A binder at this site on the DUF6953 family protein from Enterobacterales had to accommodate mixed chemistry: hydrophobic side chains contributed by helices and strands, exposed backbone groups available for hydrogen bonding, and neighboring charges of both signs.

Target sequence: MPTIDDVAEWMKSELDKSNRLYQETTVYKIKPLFGEVFVYTNANGNFSIDKKVLNKFKKLTGDYVIWE

The starting binder was a 126-residue nanobody (VHH), numbered sequentially here: QVQLQESGGGLVQAGGSLRLSCAASGNTFSSYLFGWYRQAPGKERELVASITSDGRTIYADSVKGRFTISRDNAKNTVYLQMNSLKPEDTAVYYCAAVRSSNSFRRVPAANVYDYWGQGTQVTVSS

Co-folded model of the target and the binder:
Amino acid sequence: MPTIDDVAEWMKSELDKSNRLYQETTVYKIKPLFGEVFVYTNANGNFSIDKKVLNKFKKLTGDYVIWE
Amino acid sequence: QVQLQESGGGLVQAGGSLRLSCAASGNTFSSYLFGWYRQAPGKERELVASITSDGRTIYADSVKGRFTISRDNAKNTVYLQMNSLKPEDTAVYYCAAVRSSNSFRRVPAANVYDYWGQGTQVTVSS
């Protein structure tokens, strides 16, 4: 069964390839690879990455990664 | 969609100061992130400083405490104030920009910026 750590490590590996991760396209990849439990629909009606996954991802990548 | 033009480079003695400007033409300056990069001969382009659309900043360790990045949305200009200049700061300095796009970016990497200026030379003599 995929874990929070599995998804976060995969996100780090994807970031390492191109130094940029777009949330929308990343969500589309997470669903088939790991399952829909790792995404949710936010208040604006858009799919977003699970907050526990994001928290782990931020710990793995440190201070040099900016969200905007 | 945006064009960038650096200015303010030149020759300065060690310990001196320079202020670089990056004038941006085009619409929606306030929606862009900006960075200053530099490249010395025979070396790879490296991050100097970056600023988000809402004013958060990141600095390379080699310039912390000496350089300050800022932006003036009313003038569509990004600045790099360089104090206590050293000969190892000698390089061509480039302004870079990317539109805010709901993404994570590893800021030291130059490939996360889509628009680049032509560069301005800074030479620090000993």
């Amino acid at each position: 069964m995929p874990t929070i750590d599995d998804v976060a490590e995969w996100m780090k590996s994807e970031l390492d390839k191109s130094n940029r991760l777009y949330q929308e396209t990343t969500v589309y990849k997470i669903k088939p690879l790991f399952g829909e439990v790792f995404v949710y629909t936010n208040a604006n009606g858009n799919f977003s990455i699970d907050k526990k996954v994001l928290n782990k991802f931020k710990k793995l990548t440190g201070d040099y990664v900016i969200w905007e | 969609q945006v064009q960038l033009q650096e200015s303010g480079g030149g020759l300065v003695q060690a310990g001196g100061s320079l202020r670089l400007s990056c004038a941006a033409s085009g619409n929606t300056f306030s929606s862009y992130l900006f960075g200053w990069y530099r490249q010395a001969p025979g070396k790879e382009r490296e991050l100097v400083a970056s600023i988000t659309s809402d004013g958060r900043t990141i600095y390379a360790d080699s310039v912390k405490g000496r350089f300050t990045i800022s932006r003036d949305n009313a003038k569509n200009t990004v600045y790099l104030q360089m104090n206590s200049l050293k000969p190892e700061d000698t390089a061509v300095y480039y302004c870079a920009a990317v539109r805010s796009s709901n993404s994570f970016r590893r800021v030291p990497a130059a490939n996360v910026y889509d628009y680049w200026g032509q560069g301005t030379q800074v030479t620090v003599s000993s």

The structures were modeled and the changes in binding estimated from them, without experimental testing. Initially, the binder's CDR3 formed backbone hydrogen bonds with target L21, Y64, I66 and E68, while CDR1 and CDR2 also met E68. Each trial mutated the template, meaning the best design up to that point, and was compared with it.

The first trial introduced F104Y in CDR3, and predicted binding was flat against the template. Binder F104 had packed against target L21, L54, F57, V65 and W67. Tyrosine kept the backbone hydrogen bond to L21 and all the packing except that with L21. Its hydroxyl found no partner, and the template was unchanged.

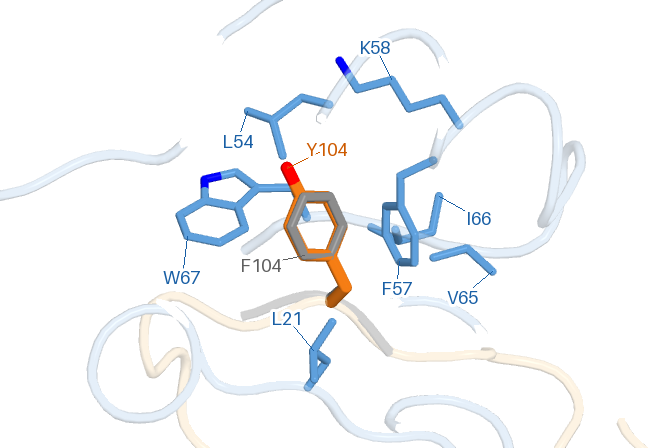
F104Y near target L21, L54, F57 and W67, with the old side chain in gray, the new one in orange and target residues in blue. Only one of the repeated predictions is pictured each time, with dashes for its possible hydrogen bonds; the text counts only contacts that most of the models share.

The N111Y variant, also in CDR3, was predicted to be a much weaker binder. The asparagine had hydrogen-bonded to target N19 and the backbone of S18. With tyrosine, no reliable complex could be modeled, suggesting that a bulky ring could not replace a compact amide against this target loop.

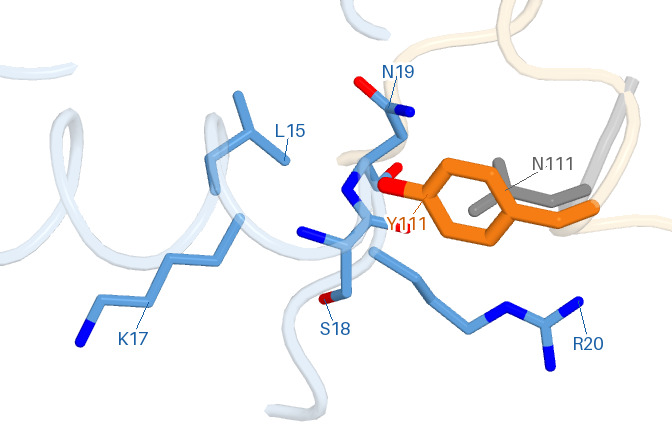
N111Y laid onto the earlier design's pose, beside target S18, N19 and R20.

After S103D in CDR3, the binder was expected to bind about as before. Aspartate retained the serine's packing on target Y22 and backbone bond with E68, and added a salt bridge to R20. The cost of desolvating a carboxylate near E68 may have offset that gain. The mutation was not kept.

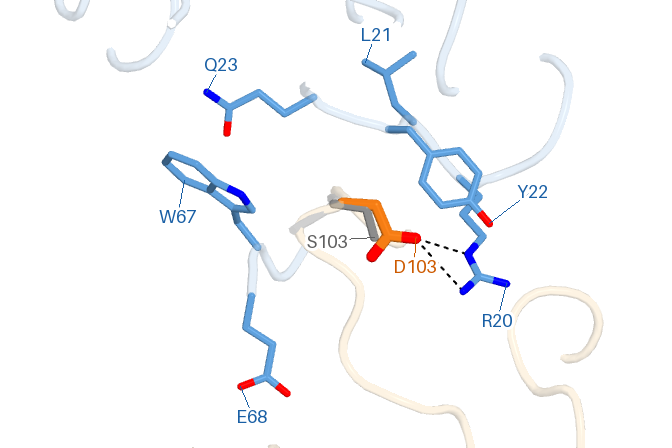
S103D with target R20, Y22 and E68.

Combining V98T and F104W in CDR3 raised predicted binding. Binder V98 had only grazed target R20, whereas the threonine hydroxyl hydrogen-bonded to it. Tryptophan preserved the phenylalanine's contacts and extended to target M11 and Q23, plausibly filling the hydrophobic pocket more fully. Either mutation could have contributed, and the double mutant became the template.

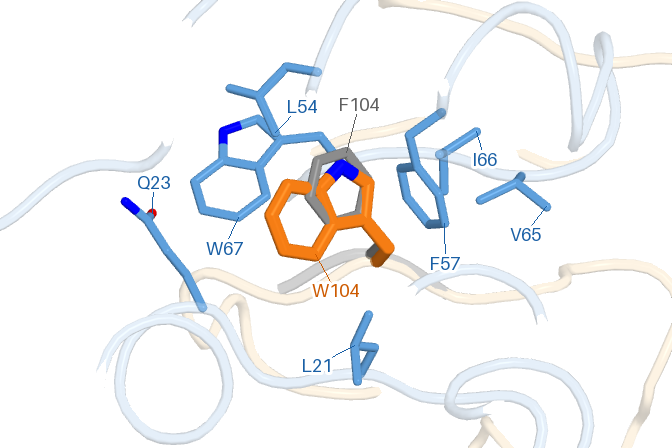
F104W among target L21, Q23, L54, F57, V65 and W67.

The CDR2 variant S53D was modeled as a far weaker binder. Serine had hydrogen-bonded to target E68 through both its backbone and its side chain, but aspartate held no stable contact with the target. Binder L47 and I58 also lost their packing on target Y64. Repulsion between the new carboxylate and E68 was a likely cause.

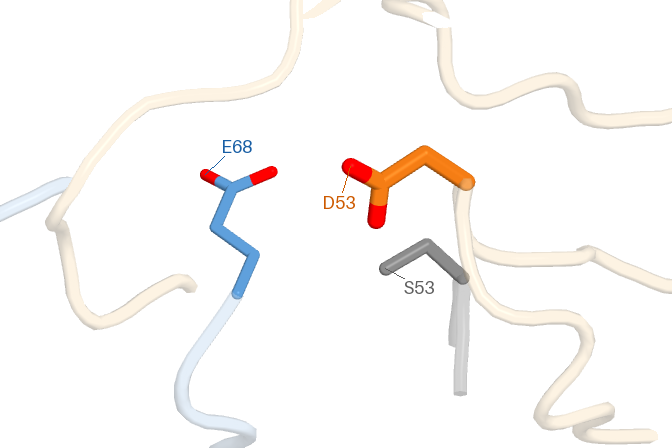
S53D beside target E68.

With T52D and I58P in CDR2, the binder was expected to bind much more loosely. T52 had lain at the margin of target I66 and E68, and I58 had packed on Y64 and I66. The variant gave no dependable pose. Negative charge near E68 or backbone distortion by proline could each have been responsible.

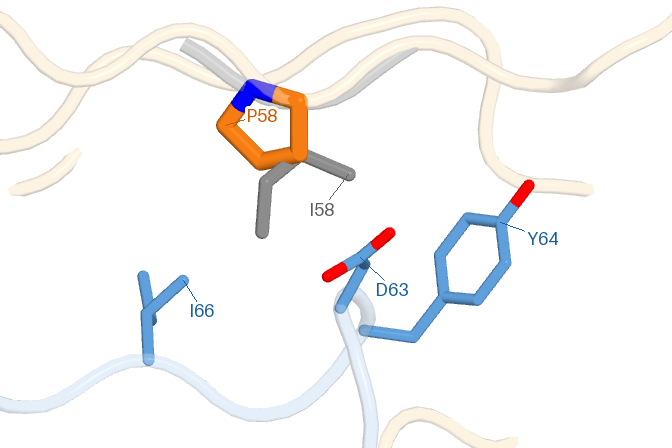
I58P laid onto the earlier design's pose, near target D63, Y64 and I66.

Pairing L33Y in CDR1 with S100H in CDR3 lowered predicted binding. Both positions still packed on target E68, but the hydrogen bond from binder S100 was gone, as were the contacts of binder L47 and Y59 with target Y64. The larger rings may have crowded E68 and shifted the binder, although their effects were not separated.

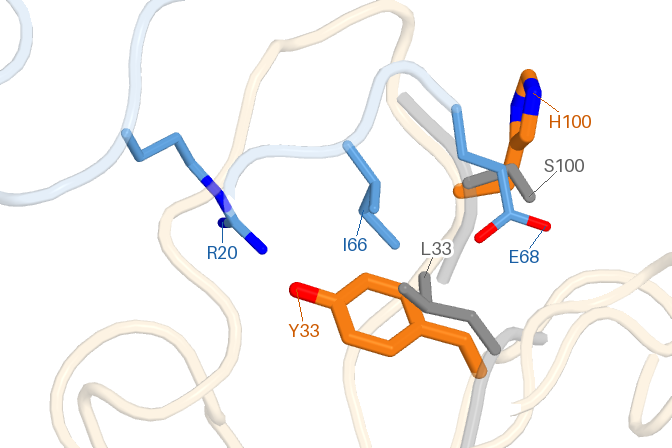
L33Y and S100H with target R20, I66 and E68.

The variant carrying R56Y in CDR2 and S100E in CDR3 was predicted to bind far more weakly. In the template, R56 hydrogen-bonded to the backbone of target W67, and S100 to E68. No credible complex emerged for the variant. Together the mutations removed a positive charge and added a negative one around E68, which probably disfavored docking.

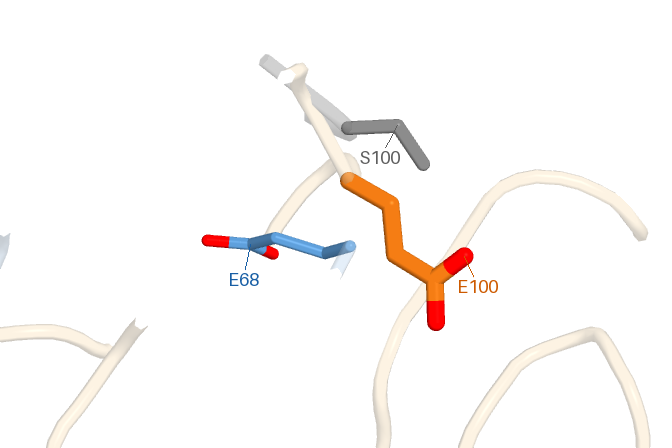
S100E beside target E68.

After T52D and S53K in CDR2, binding was expected to be much looser. The mutations replaced a peripheral threonine and the serine that hydrogen-bonded to target E68, and the binder's placement became uncertain. Lysine's complementary charge was evidently insufficient in this combination. T52D had now appeared in two strongly unfavorable pairs, but was never tested alone.

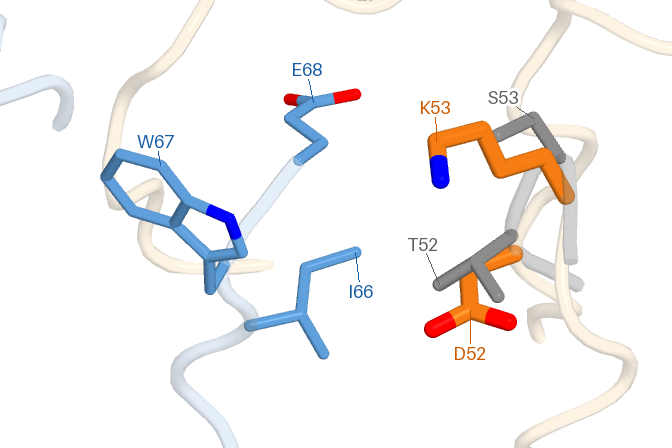
T52D and S53K near target I66, W67 and E68.

Introducing W104V and P108L in CDR3 reduced predicted binding. Valine kept the backbone bond to target L21, still packed on F57 and W67, and touched L15, but lost the packing on M11, L21, Q23, L54 and V65. Leucine rested on target Y64 as proline had. An underfilled pocket was the more plausible explanation, though P108L could not be excluded.

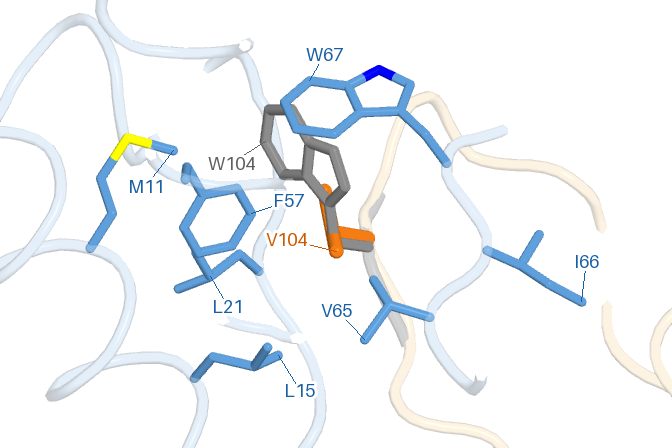
W104V among target M11, L15, L21, F57 and W67.

The CDR3 variant D114Y was a weaker binder in the prediction. In this template the aspartate only skirted target R20, whereas tyrosine packed against it and formed a hydrogen bond. Binder L47 lost contact with target Y64. The local contacts did not explain the decline, although removing a negative charge near R20 may have mattered.

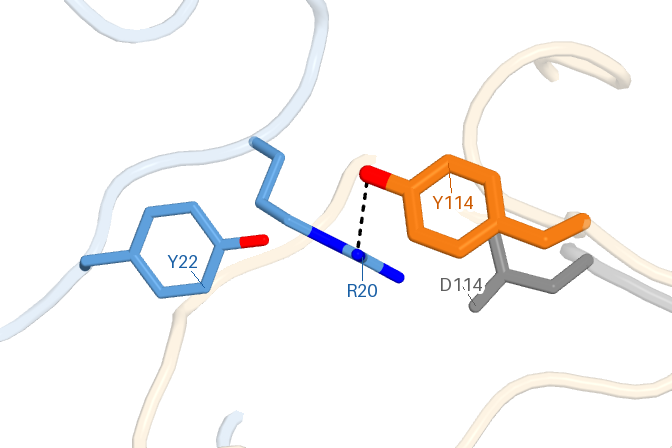
D114Y with target R20 and Y22.

After R105L in CDR3, the binder was expected to bind much more tightly. Binder R105 had packed against target R20, bringing like charges together. Leucine kept the backbone bond with I66 and packed on R20, I66 and E68. R20 also gained hydrogen bonds from binder S101, S103 and the R99 backbone, while S100 lost its bond to E68. Relief of repulsion probably let R20 settle against the loop, and this variant became the template.

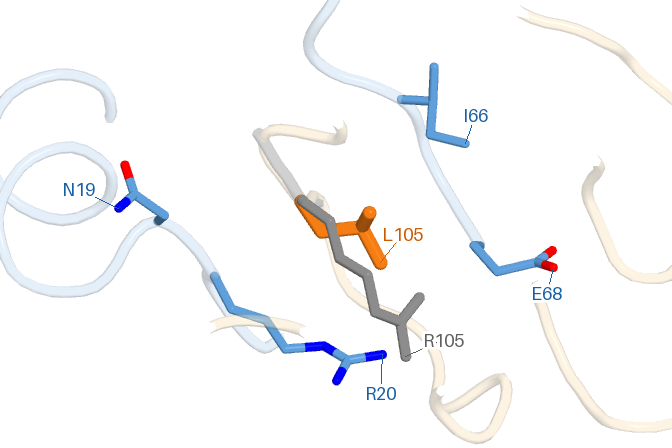
R105L with target N19, R20, I66 and E68.

Adding N102D and P108K in CDR3 increased predicted binding. Aspartate retained the asparagine's backbone bonds with target Q23 and E68 and its packing on W67. Lysine lay against target Y64 as proline had, and binder V107 gained packing there. These nearly identical contacts did not account for the improvement or assign it to either mutation. Both were carried into the template.

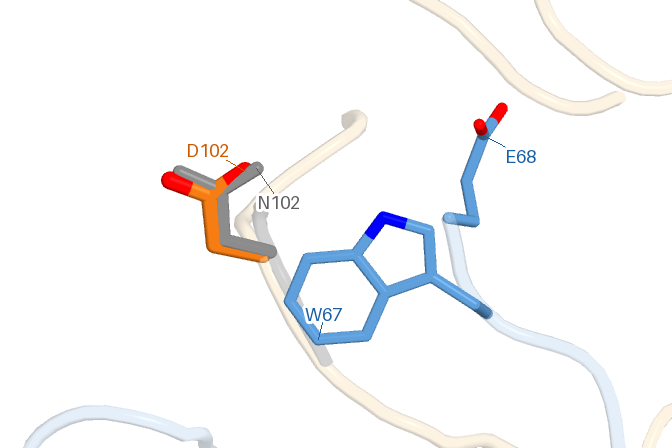
N102D beside target W67 and E68.

The D102Y variant was predicted to be about as effective a binder as the template. Tyrosine made the same backbone bonds with target Q23 and E68 and also packed on W67. This CDR3 position therefore seemed to act mainly through its backbone, and the template kept aspartate.

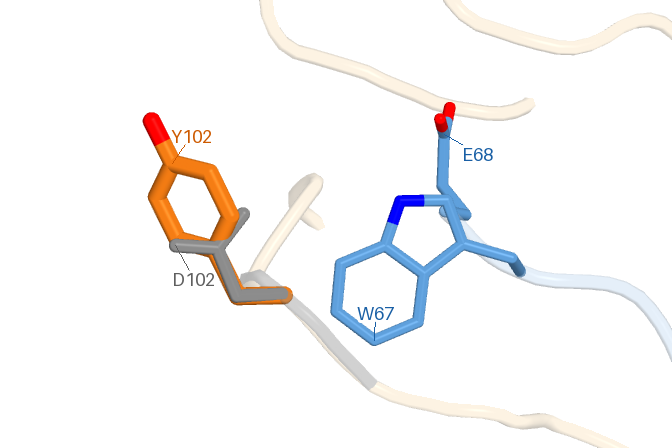
D102Y beside target W67 and E68.

With N111L in CDR3, the binder was expected to bind far more loosely. Leucine could not reproduce the side-chain hydrogen bonding of asparagine at target S18 and N19, and no trustworthy pose was obtained. Since leucine is close to asparagine in size, loss of the amide explained both this result and N111Y better than bulk alone.

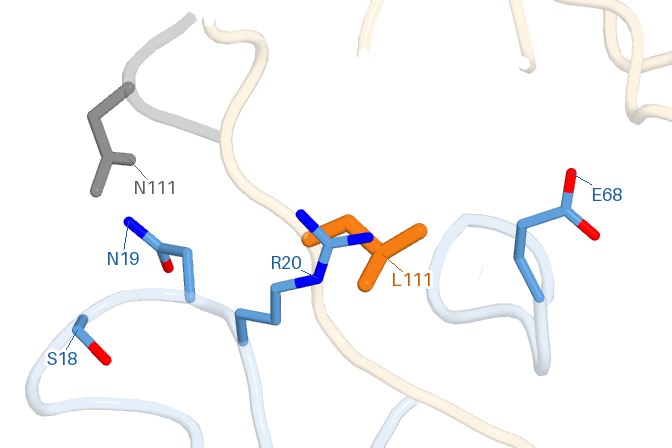
N111L laid onto the earlier design's pose, near target S18, N19 and R20.

Combining I58A in CDR2 with W104F in CDR3 left predicted binding about level. Alanine kept the contact with target Y64 but lost I66. Phenylalanine matched the tryptophan's contacts in this template, packing on target M11, L21, Q23, I49, L54, F57 and W67. The smaller ring thus appeared adequate, unless the two mutations compensated for each other. Neither was retained.

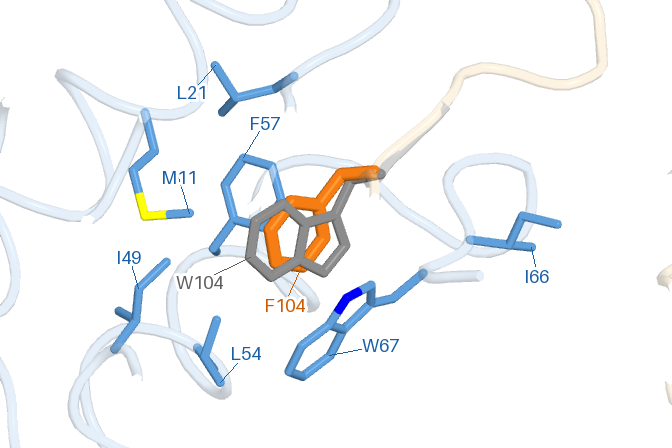
W104F among target M11, L21, I49, L54, F57 and W67.

The best design overall carried V98T, N102D, F104W, R105L and P108K. It was predicted to bind far better than the starting nanobody, and its interface was modeled with confidence.

Final sequence: QVQLQESGGGLVQAGGSLRLSCAASGNTFSSYLFGWYRQAPGKERELVASITSDGRTIYADSVKGRFTISRDNAKNTVYLQMNSLKPEDTAVYYCAATRSSDSWLRVKAANVYDYWGQGTQVTVSS

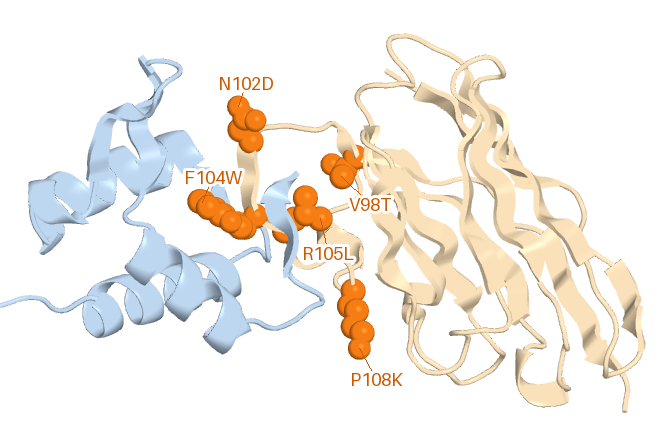
The whole final complex, with the target in pale blue, the binder in pale orange and side chains that differ from the start as orange spheres.

The predictions favored a CDR3 that hydrogen-bonded along the target's backbone and placed an aromatic side chain at binder position 104, in the pocket lined by target M11, L21, L54, F57 and W67. Tryptophan, phenylalanine and tyrosine were all accommodated. Around target R20, they favored nonpolar leucine at binder 105, with small hydroxyl-bearing residues at 98, 101 and 103 and aspartate retained at 114. Target S18 and N19 called for the amide of binder N111, and target E68 was best served by serine at binder 53 and, less certainly, at 100. Binder R106, which formed a salt bridge with target D16, was never varied, while position 102 tolerated quite different side chains.

The predictions argued against positive charge at binder 105, acid at 53 and hydrophobic replacements at 111. On the weaker evidence of paired mutations, they also disfavored a small aliphatic residue at 104, proline at 58, and other added acids or bulky rings around target E68.